# Mutations in a minibinder against a Pseudomonas phage tail assembly protein

Target, a phage tail assembly protein from Pseudomonas: MPQDINKIPEWLTITADSATIKLSKIVKVNQIETDQLTMRSPTVREVRAATKAAPDDEEQSEMILFASLTDAGQNDLGELSVRDYKRLQAAYFRLVREDRV

Starting binder: SKKKLKKLKKKLIKKMKKNLKKFEKIFKKKGDDEKLEKVKEMKKKVKKMEKNGFISGTAAAAYYNLAYAADKKAAKEFFEEYLEILELEMELN

Co-folded model of the target and the binder:
Amino acid sequence: MPQDINKIPEWLTITADSATIKLSKIVKVNQIETDQLTMRSPTVREVRAATKAAPDDEEQSEMILFASLTDAGQNDLGELSVRDYKRLQAAYFRLVREDRV
Amino acid sequence: SKKKLKKLKKKLIKKMKKNLKKFEKIFKKKGDDEKLEKVKEMKKKVKKMEKNGFISGTAAAAYYNLAYAADKKAAKEFFEEYLEILELEMELN
């Protein structure tokens, strides 16, 4: 059972350079209804740009970064349920950990 | 439960604080000035986490990568504990 937390959730599909996140409800993103988002792995430049845009507000900086990585608007991500936003956080973390590959 | 979630977060943040001191020593020995600066920045972020109880995904990822560079066992433990917290947050919401 020590591997249960390492098991990929059923709502998540991860490749080497992206993650597809199934959302728990249909949302509107870029004026299109969807029940999933695809997140790219970040580059150093993207992380730095998000940090510079909101240097004293980690929540806003993260929102900026996630919007860029998913090709969504910040307002679209702001309308996600807390549950679905936490799915994005889990996906991001799994994308960027060094020992995944 | 909400009490379990608070306890796990507090425990994790305390572990991050302790481990950052260890990472600092390791990076000083290696002469890795870039990672030393990142440890200093992360210490400030962890102080904020301790006060407000919020661990952002981007701060968690930055910490993980510092841990992985310094102490892979600490990185693995953080991965497991952080994801446990996120799973519990999803259940409670």
């Amino acid at each position: 059972m020590p591997q249960d937390i390492n098991k990929i959730p059923e709502w998540l599909t991860i490749t080497a350079d992206s993650a597809t996140i199934k959302l728990s409800k249909i949302v509107k993103v870029n004026q299109i209804e969807t029940d999933q988002l695809t997140m790219r792995s970040p580059t150093v430049r993207e992380v730095r740009a998000a940090t510079k845009a909101a240097p004293d507000d980690e929540e806003q900086s993260e929102m900026i970064l996630f919007a860029s990585l998913t090709d969504a608007g910040q307002n679209d991500l702001g309308e996600l349920s807390v549950r679905d936003y936490k799915r994005l956080q889990a996906a991001y973390f799994r994308l960027v950990r060094e020992d995944r590959v | 439960s909400k009490k379990k979630l608070k306890k796990l977060k507090k425990k994790l943040i305390k572990k991050m604080k302790k481990n950052l001191k260890k990472f600092e020593k390791i990076f000083k020995k290696k002469g890795d000035d870039e990672k030393l600066e990142k440890v200093k920045e992360m210490k400030k972020k962890v102080k904020k986490m301790e006060k407000n109880g919020f661990i952002s995904g981007t701060a968690a990822a930055a910490y993980y990568n510092l841990a992985y560079a310094a102490d892979k066992k600490a990185a693995k433990e953080f991965f497991e504990e952080y994801l446990e917290i996120l799973e519990l947050e999803m259940e409670l919401n």

All structures and binding effects described here were computed rather than measured.

## Step 1: Y68F

Y68F left predicted binding unchanged from the starting design, which remained the reference. Tyr68, in binder helix 3, lay against target Asp99, and phenylalanine touched both Glu98 and Asp99. The hydroxyl therefore seemed dispensable.

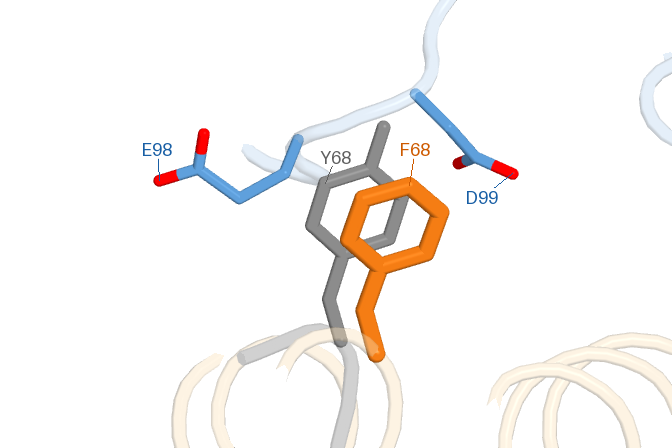
Y68F, with the old side chain in gray, the new one in orange, and target Glu98 and Asp99 in blue. Only one of the repeated predictions is pictured each time, with dashes for its possible hydrogen bonds; the text follows the consensus of the predictions, so the two can differ.

## Step 2: E80Q

With E80Q in helix 4, predicted affinity stayed about the same, and the mutation was not kept. Binder Glu80 rested against target Ile5, whereas glutamine only grazed Gln3 and Ile5. Neither the charge nor this contact appeared to matter much.

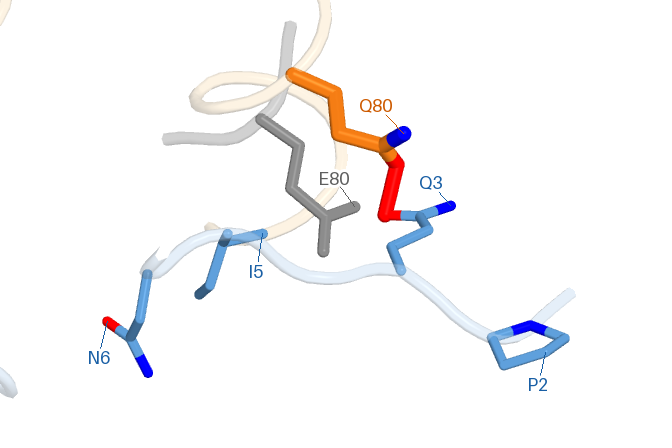
E80Q beside target Pro2, Gln3, Ile5 and Asn6.

## Step 3: K76M

K76M performed on a par with the reference in silico and was set aside. Lys76, in binder helix 4, had no stable partner on the target. Methionine reached target Ile5, but this hydrophobic contact brought no evident benefit.

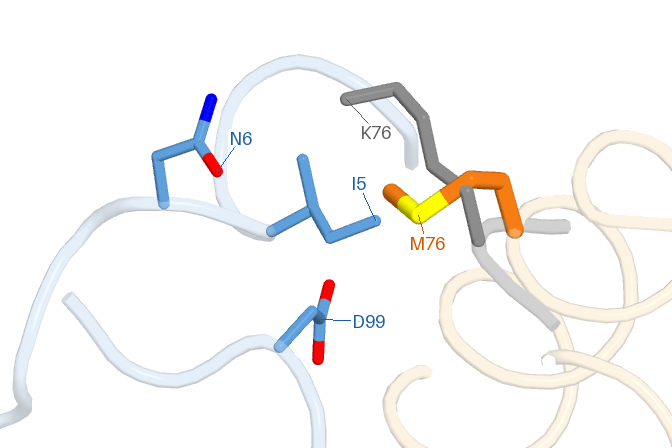
K76M near target Ile5, Asn6 and Asp99.

## Step 4: A61L

A61L reduced predicted binding and was discarded. Ala61, in binder helix 3, sat against target Tyr92. The mutant could not be placed reliably in the complex, so its contacts offered no explanation, although leucine may have been too bulky.

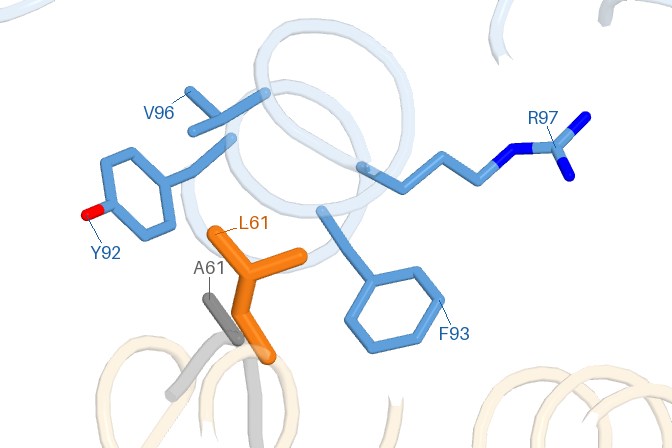
A61L with target Tyr92, Phe93, Val96 and Arg97.

## Step 5: T58Y

Computed binding held steady with T58Y in helix 3, so threonine stayed. Binder Thr58 touched target Glu62 and Tyr92, and its backbone hydrogen-bonded to Glu62. Tyrosine lost that bond, formed one to target Thr51, and extended the packing to Val47, Glu58, Ser61 and Leu65. Gains and losses may have cancelled.

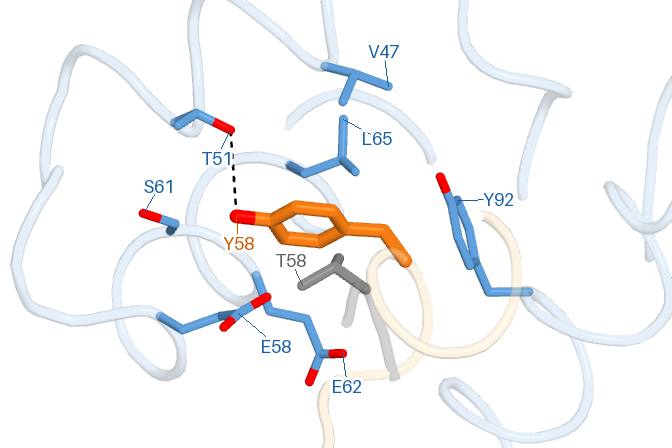
T58Y among target Val47, Thr51, Glu58, Ser61, Glu62, Leu65 and Tyr92.

## Step 6: E87Q

E87Q made no appreciable difference to predicted affinity and was not adopted. Neither glutamate nor glutamine at this helix 4 position engaged the target consistently, which fitted the neutral result.

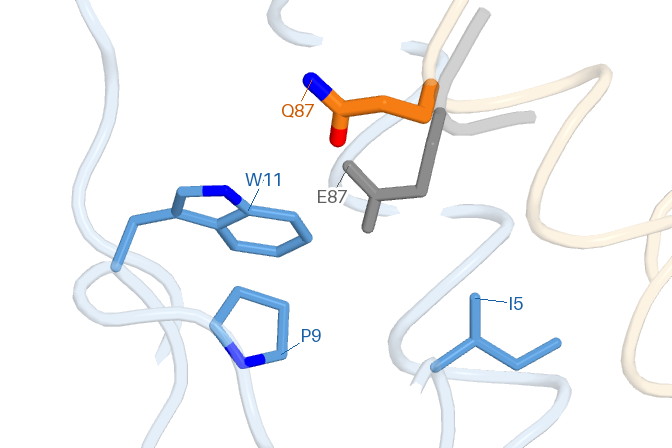
E87Q with target Ile5, Pro9 and Trp11.

## Step 7: F54Y

F54Y improved predicted binding and became the new reference. Binder Phe54, in the loop before helix 3, leaned on target Glu59. Tyrosine preserved that contact and added a hydrogen bond to target Gln89. The hydroxyl probably helped by anchoring the loop at no cost to the ring's packing.

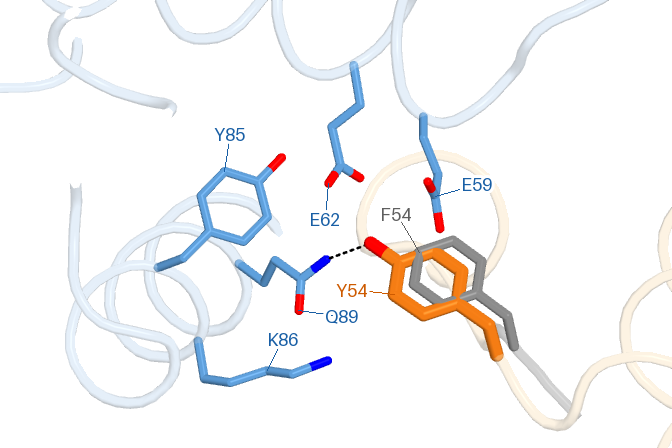
F54Y near target Glu59, Glu62 and Gln89.

## Step 8: F79Y

F79Y underperformed the reference in silico and was dropped. Phe79, in binder helix 4, packed against target Phe93 and Arg97. Tyrosine kept these contacts, touched target Ile5 and hydrogen-bonded to its backbone, but binder Leu83 lost contact with target Ala90. Accommodating the hydroxyl may have disturbed nearby packing by more than the bond repaid.

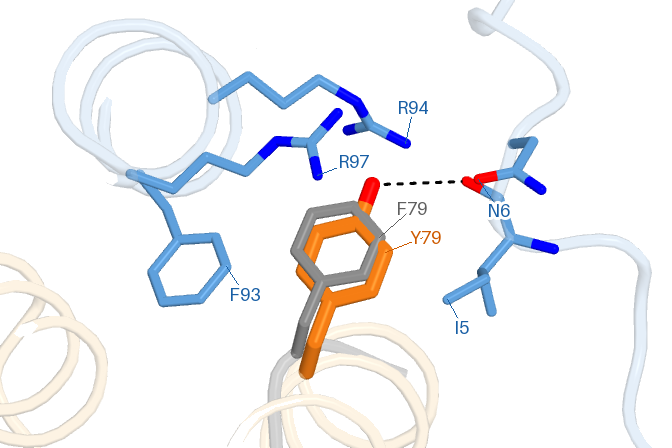
F79Y beside target Ile5, Phe93 and Arg97.

## Step 9: G57A

Predicted affinity was much higher with G57A, which was carried forward alongside F54Y. Gly57, at the start of binder helix 3, offered only a backbone hydrogen bond to target Glu62. Alanine retained it and nestled against target Gln89 and Tyr92, while binder Tyr54 gained a hydrogen bond to Glu62. The methyl group likely filled a small gap, and alanine's preference for helices may also have steadied this segment.

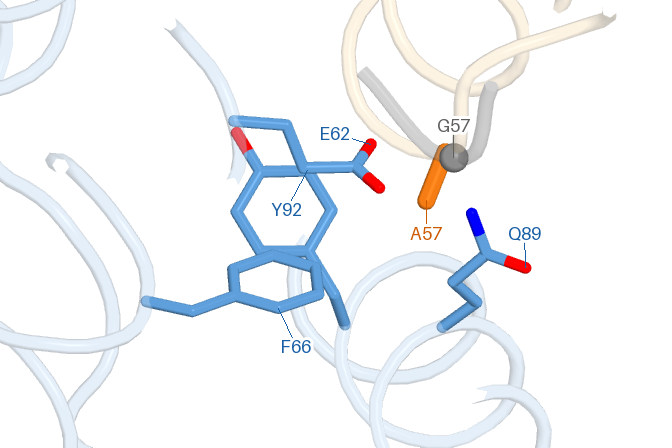
G57A with target Glu62, Phe66, Gln89 and Tyr92.

## Step 10: K38E

After K38E, predicted binding was essentially unchanged, and the reference stood. This helix 2 position made no lasting contact with the target before or after, so its charge probably mattered little to the interface.

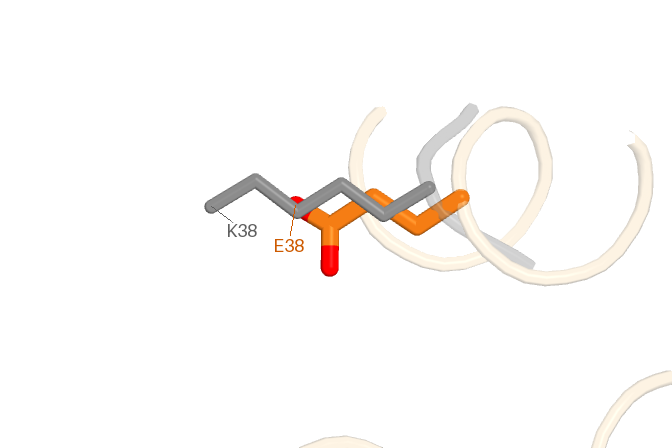
K38E, with no target residue close enough to be drawn.

## Step 11: L83K

L83K sent computed binding sharply down and was rejected. Leu83, in binder helix 4, covered target Ala90 and Phe93. Lysine gave up that packing and put a positive charge near target Arg94, and binder Leu86 lost contact with target Gln89. Repulsion probably compounded the loss of hydrophobic contact.

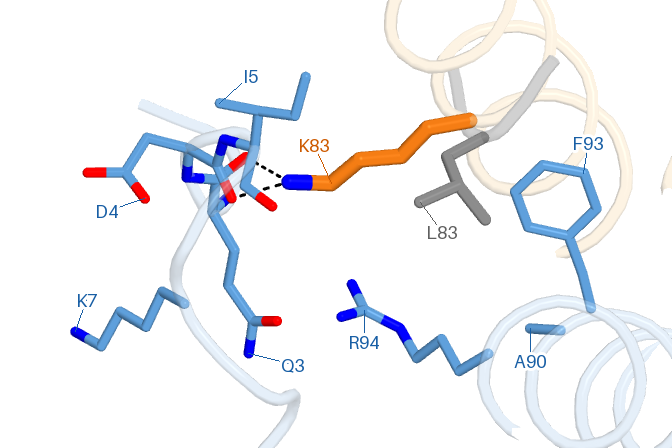
L83K near target Ile5, Ala90, Phe93 and Arg94.

## Step 12: Y68R

Y68R lowered predicted affinity, so tyrosine was retained. The binder's ring had lain against target Glu98 and Asp99, but arginine ended up near target Arg100 instead of pairing with those acids. Binder Tyr64 also lost its packing against Asp99, and binder Asn65 its hydrogen bonds to the target backbone. The like charges may have unsettled this whole stretch.

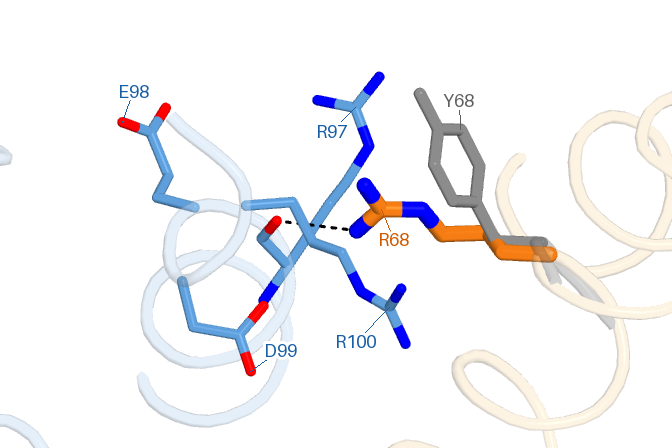
Y68R beside target Arg97, Glu98, Asp99 and Arg100.

## Step 13: S56R

S56R underperformed by a wide margin in silico and was not kept. Ser56, in the binder loop before helix 3, hydrogen-bonded to target Glu58. Arginine instead lay along target Glu58, Glu59 and Glu62 and formed a salt bridge with Glu62, to which binder Thr58 also gained a hydrogen bond. However, binder Tyr54 lost its hold on Glu59 and Glu62, and binder Ala57 came away from target Tyr92. Despite its complementary charge, the long side chain apparently displaced more valuable contacts.

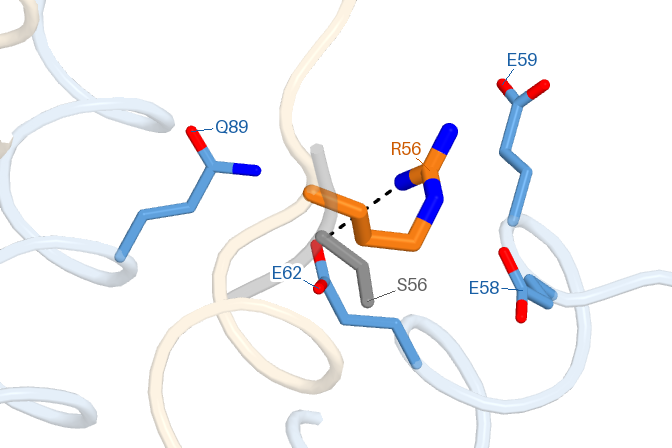
S56R with target Glu58, Glu59, Glu62 and Gln89.

## Step 14: A61Y

Predicted binding was greatly reduced by A61Y, and alanine stayed. In the reference, binder Ala61 only brushed target Tyr92, Phe93 and Val96. Tyrosine pressed on Phe93 and Val96 and hydrogen-bonded to the Val96 backbone, while binder Leu83 reached target Arg94. Yet binder Tyr54 and Ser56 lost their hydrogen bonds to target Glu62 and Glu58, respectively, and binder Tyr64 stopped packing against target Asp99. Together with A61L, this suggested that bulk here shifts the binder out of position.

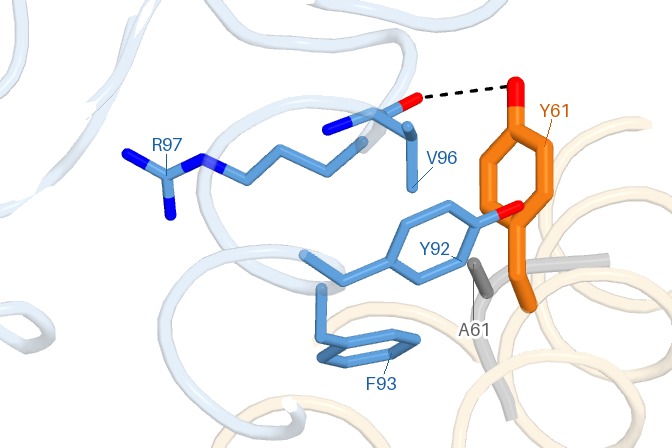
A61Y among target Tyr92, Phe93, Val96 and Arg97.

## Step 15: F78M

F78M in helix 4 roughly matched the reference in silico and was left out. Binder Phe78 packed against target Phe93, which methionine scarcely reached. Binder Tyr54 and Tyr64 lost contacts, while binder Ala61, Tyr68 and Leu83 gained others, perhaps in compensation.

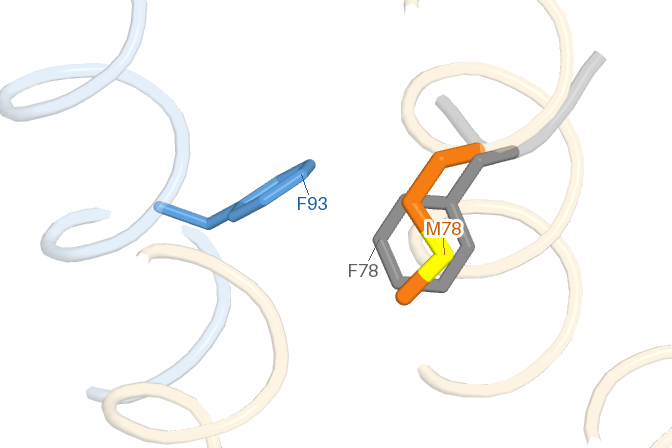
F78M next to target Phe93.

## Step 16: N65A

Computed binding went down with N65A, which was discarded. Asn65, in binder helix 3, hydrogen-bonded to the backbone of target Val96 and Glu98 and touched Arg97 and Glu98. Alanine kept none of this, and a new contact between binder Leu83 and target Arg94 did not make up for it. The amide probably helped secure the target's C-terminal segment.

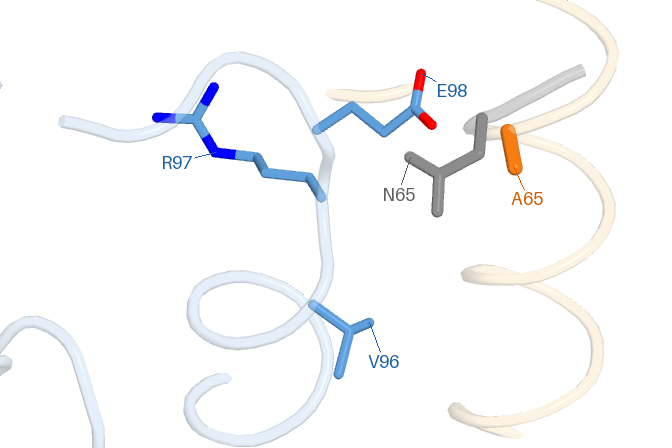
N65A near target Val96, Arg97 and Glu98.

## Step 17: T58I

T58I outperformed the reference in silico and was kept. Binder Thr58 had contacted target Glu62 and Tyr92, whereas isoleucine settled against Ser61, Glu62 and Leu65, and binder Ala57 gained contact with target Phe66. A better hydrophobic fit seemingly outweighed the loss of the backbone hydrogen bond to Glu62 and of the bond between binder Asn65 and target Val96.

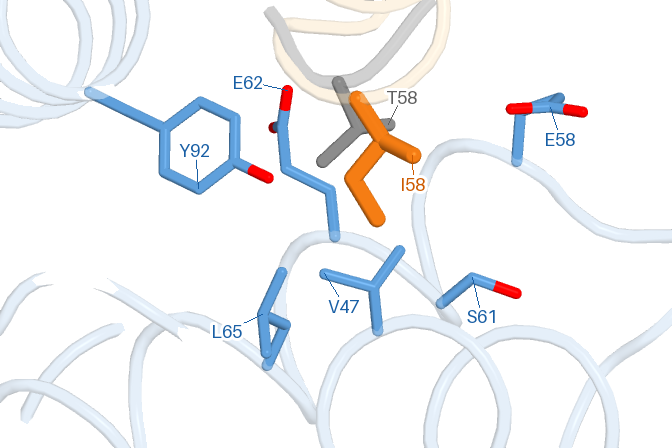
T58I with target Ser61, Glu62, Leu65 and Tyr92.

## The design with F54Y, G57A and T58I

The best design carried F54Y, G57A and T58I, and its predicted affinity was much higher than that of the starting binder. Its interface was modelled with confidence.

Final binder: SKKKLKKLKKKLIKKMKKNLKKFEKIFKKKGDDEKLEKVKEMKKKVKKMEKNGYISAIAAAAYYNLAYAADKKAAKEFFEEYLEILELEMELN

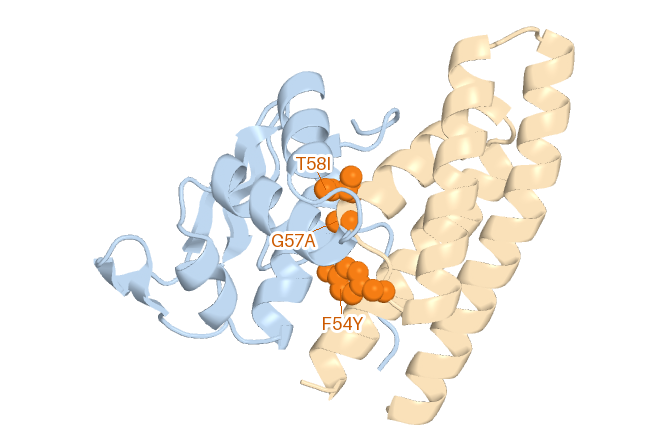
The final complex, with the target in pale blue, the binder in pale orange, and the F54Y, G57A and T58I side chains as orange spheres.

## What this target wants from a binder

The predictions favored modest additions where the start of binder helix 3 met the surface around target Glu62, Phe66 and Gln89. On the binder, this meant a hydrogen-bonding aromatic ring at 54, a methyl group at 57 and a branched aliphatic side chain at 58. They also favored keeping a small polar serine at 56, alanine at 61, an amide at 65 to bond with the target backbone, and an aromatic ring at 68.

On binder helix 4, hydrophobic Phe79 and Leu83 were preferred around target Phe93, which binder Ala60, Tyr64, Phe78 and Tyr82 also contacted. Modelled salt bridges joined binder Lys45, Lys48 and Glu89 to target Glu58, Asp56 and Lys86, respectively, although no step tested them.

The predictions argued against bulk at binder position 61, arginine at 56, a hydroxyl on the ring at 79, and positive charges near target Arg94 or Arg100. New hydrogen bonds and salt bridges were no guarantee of higher predicted affinity, especially when they came at the expense of existing contacts.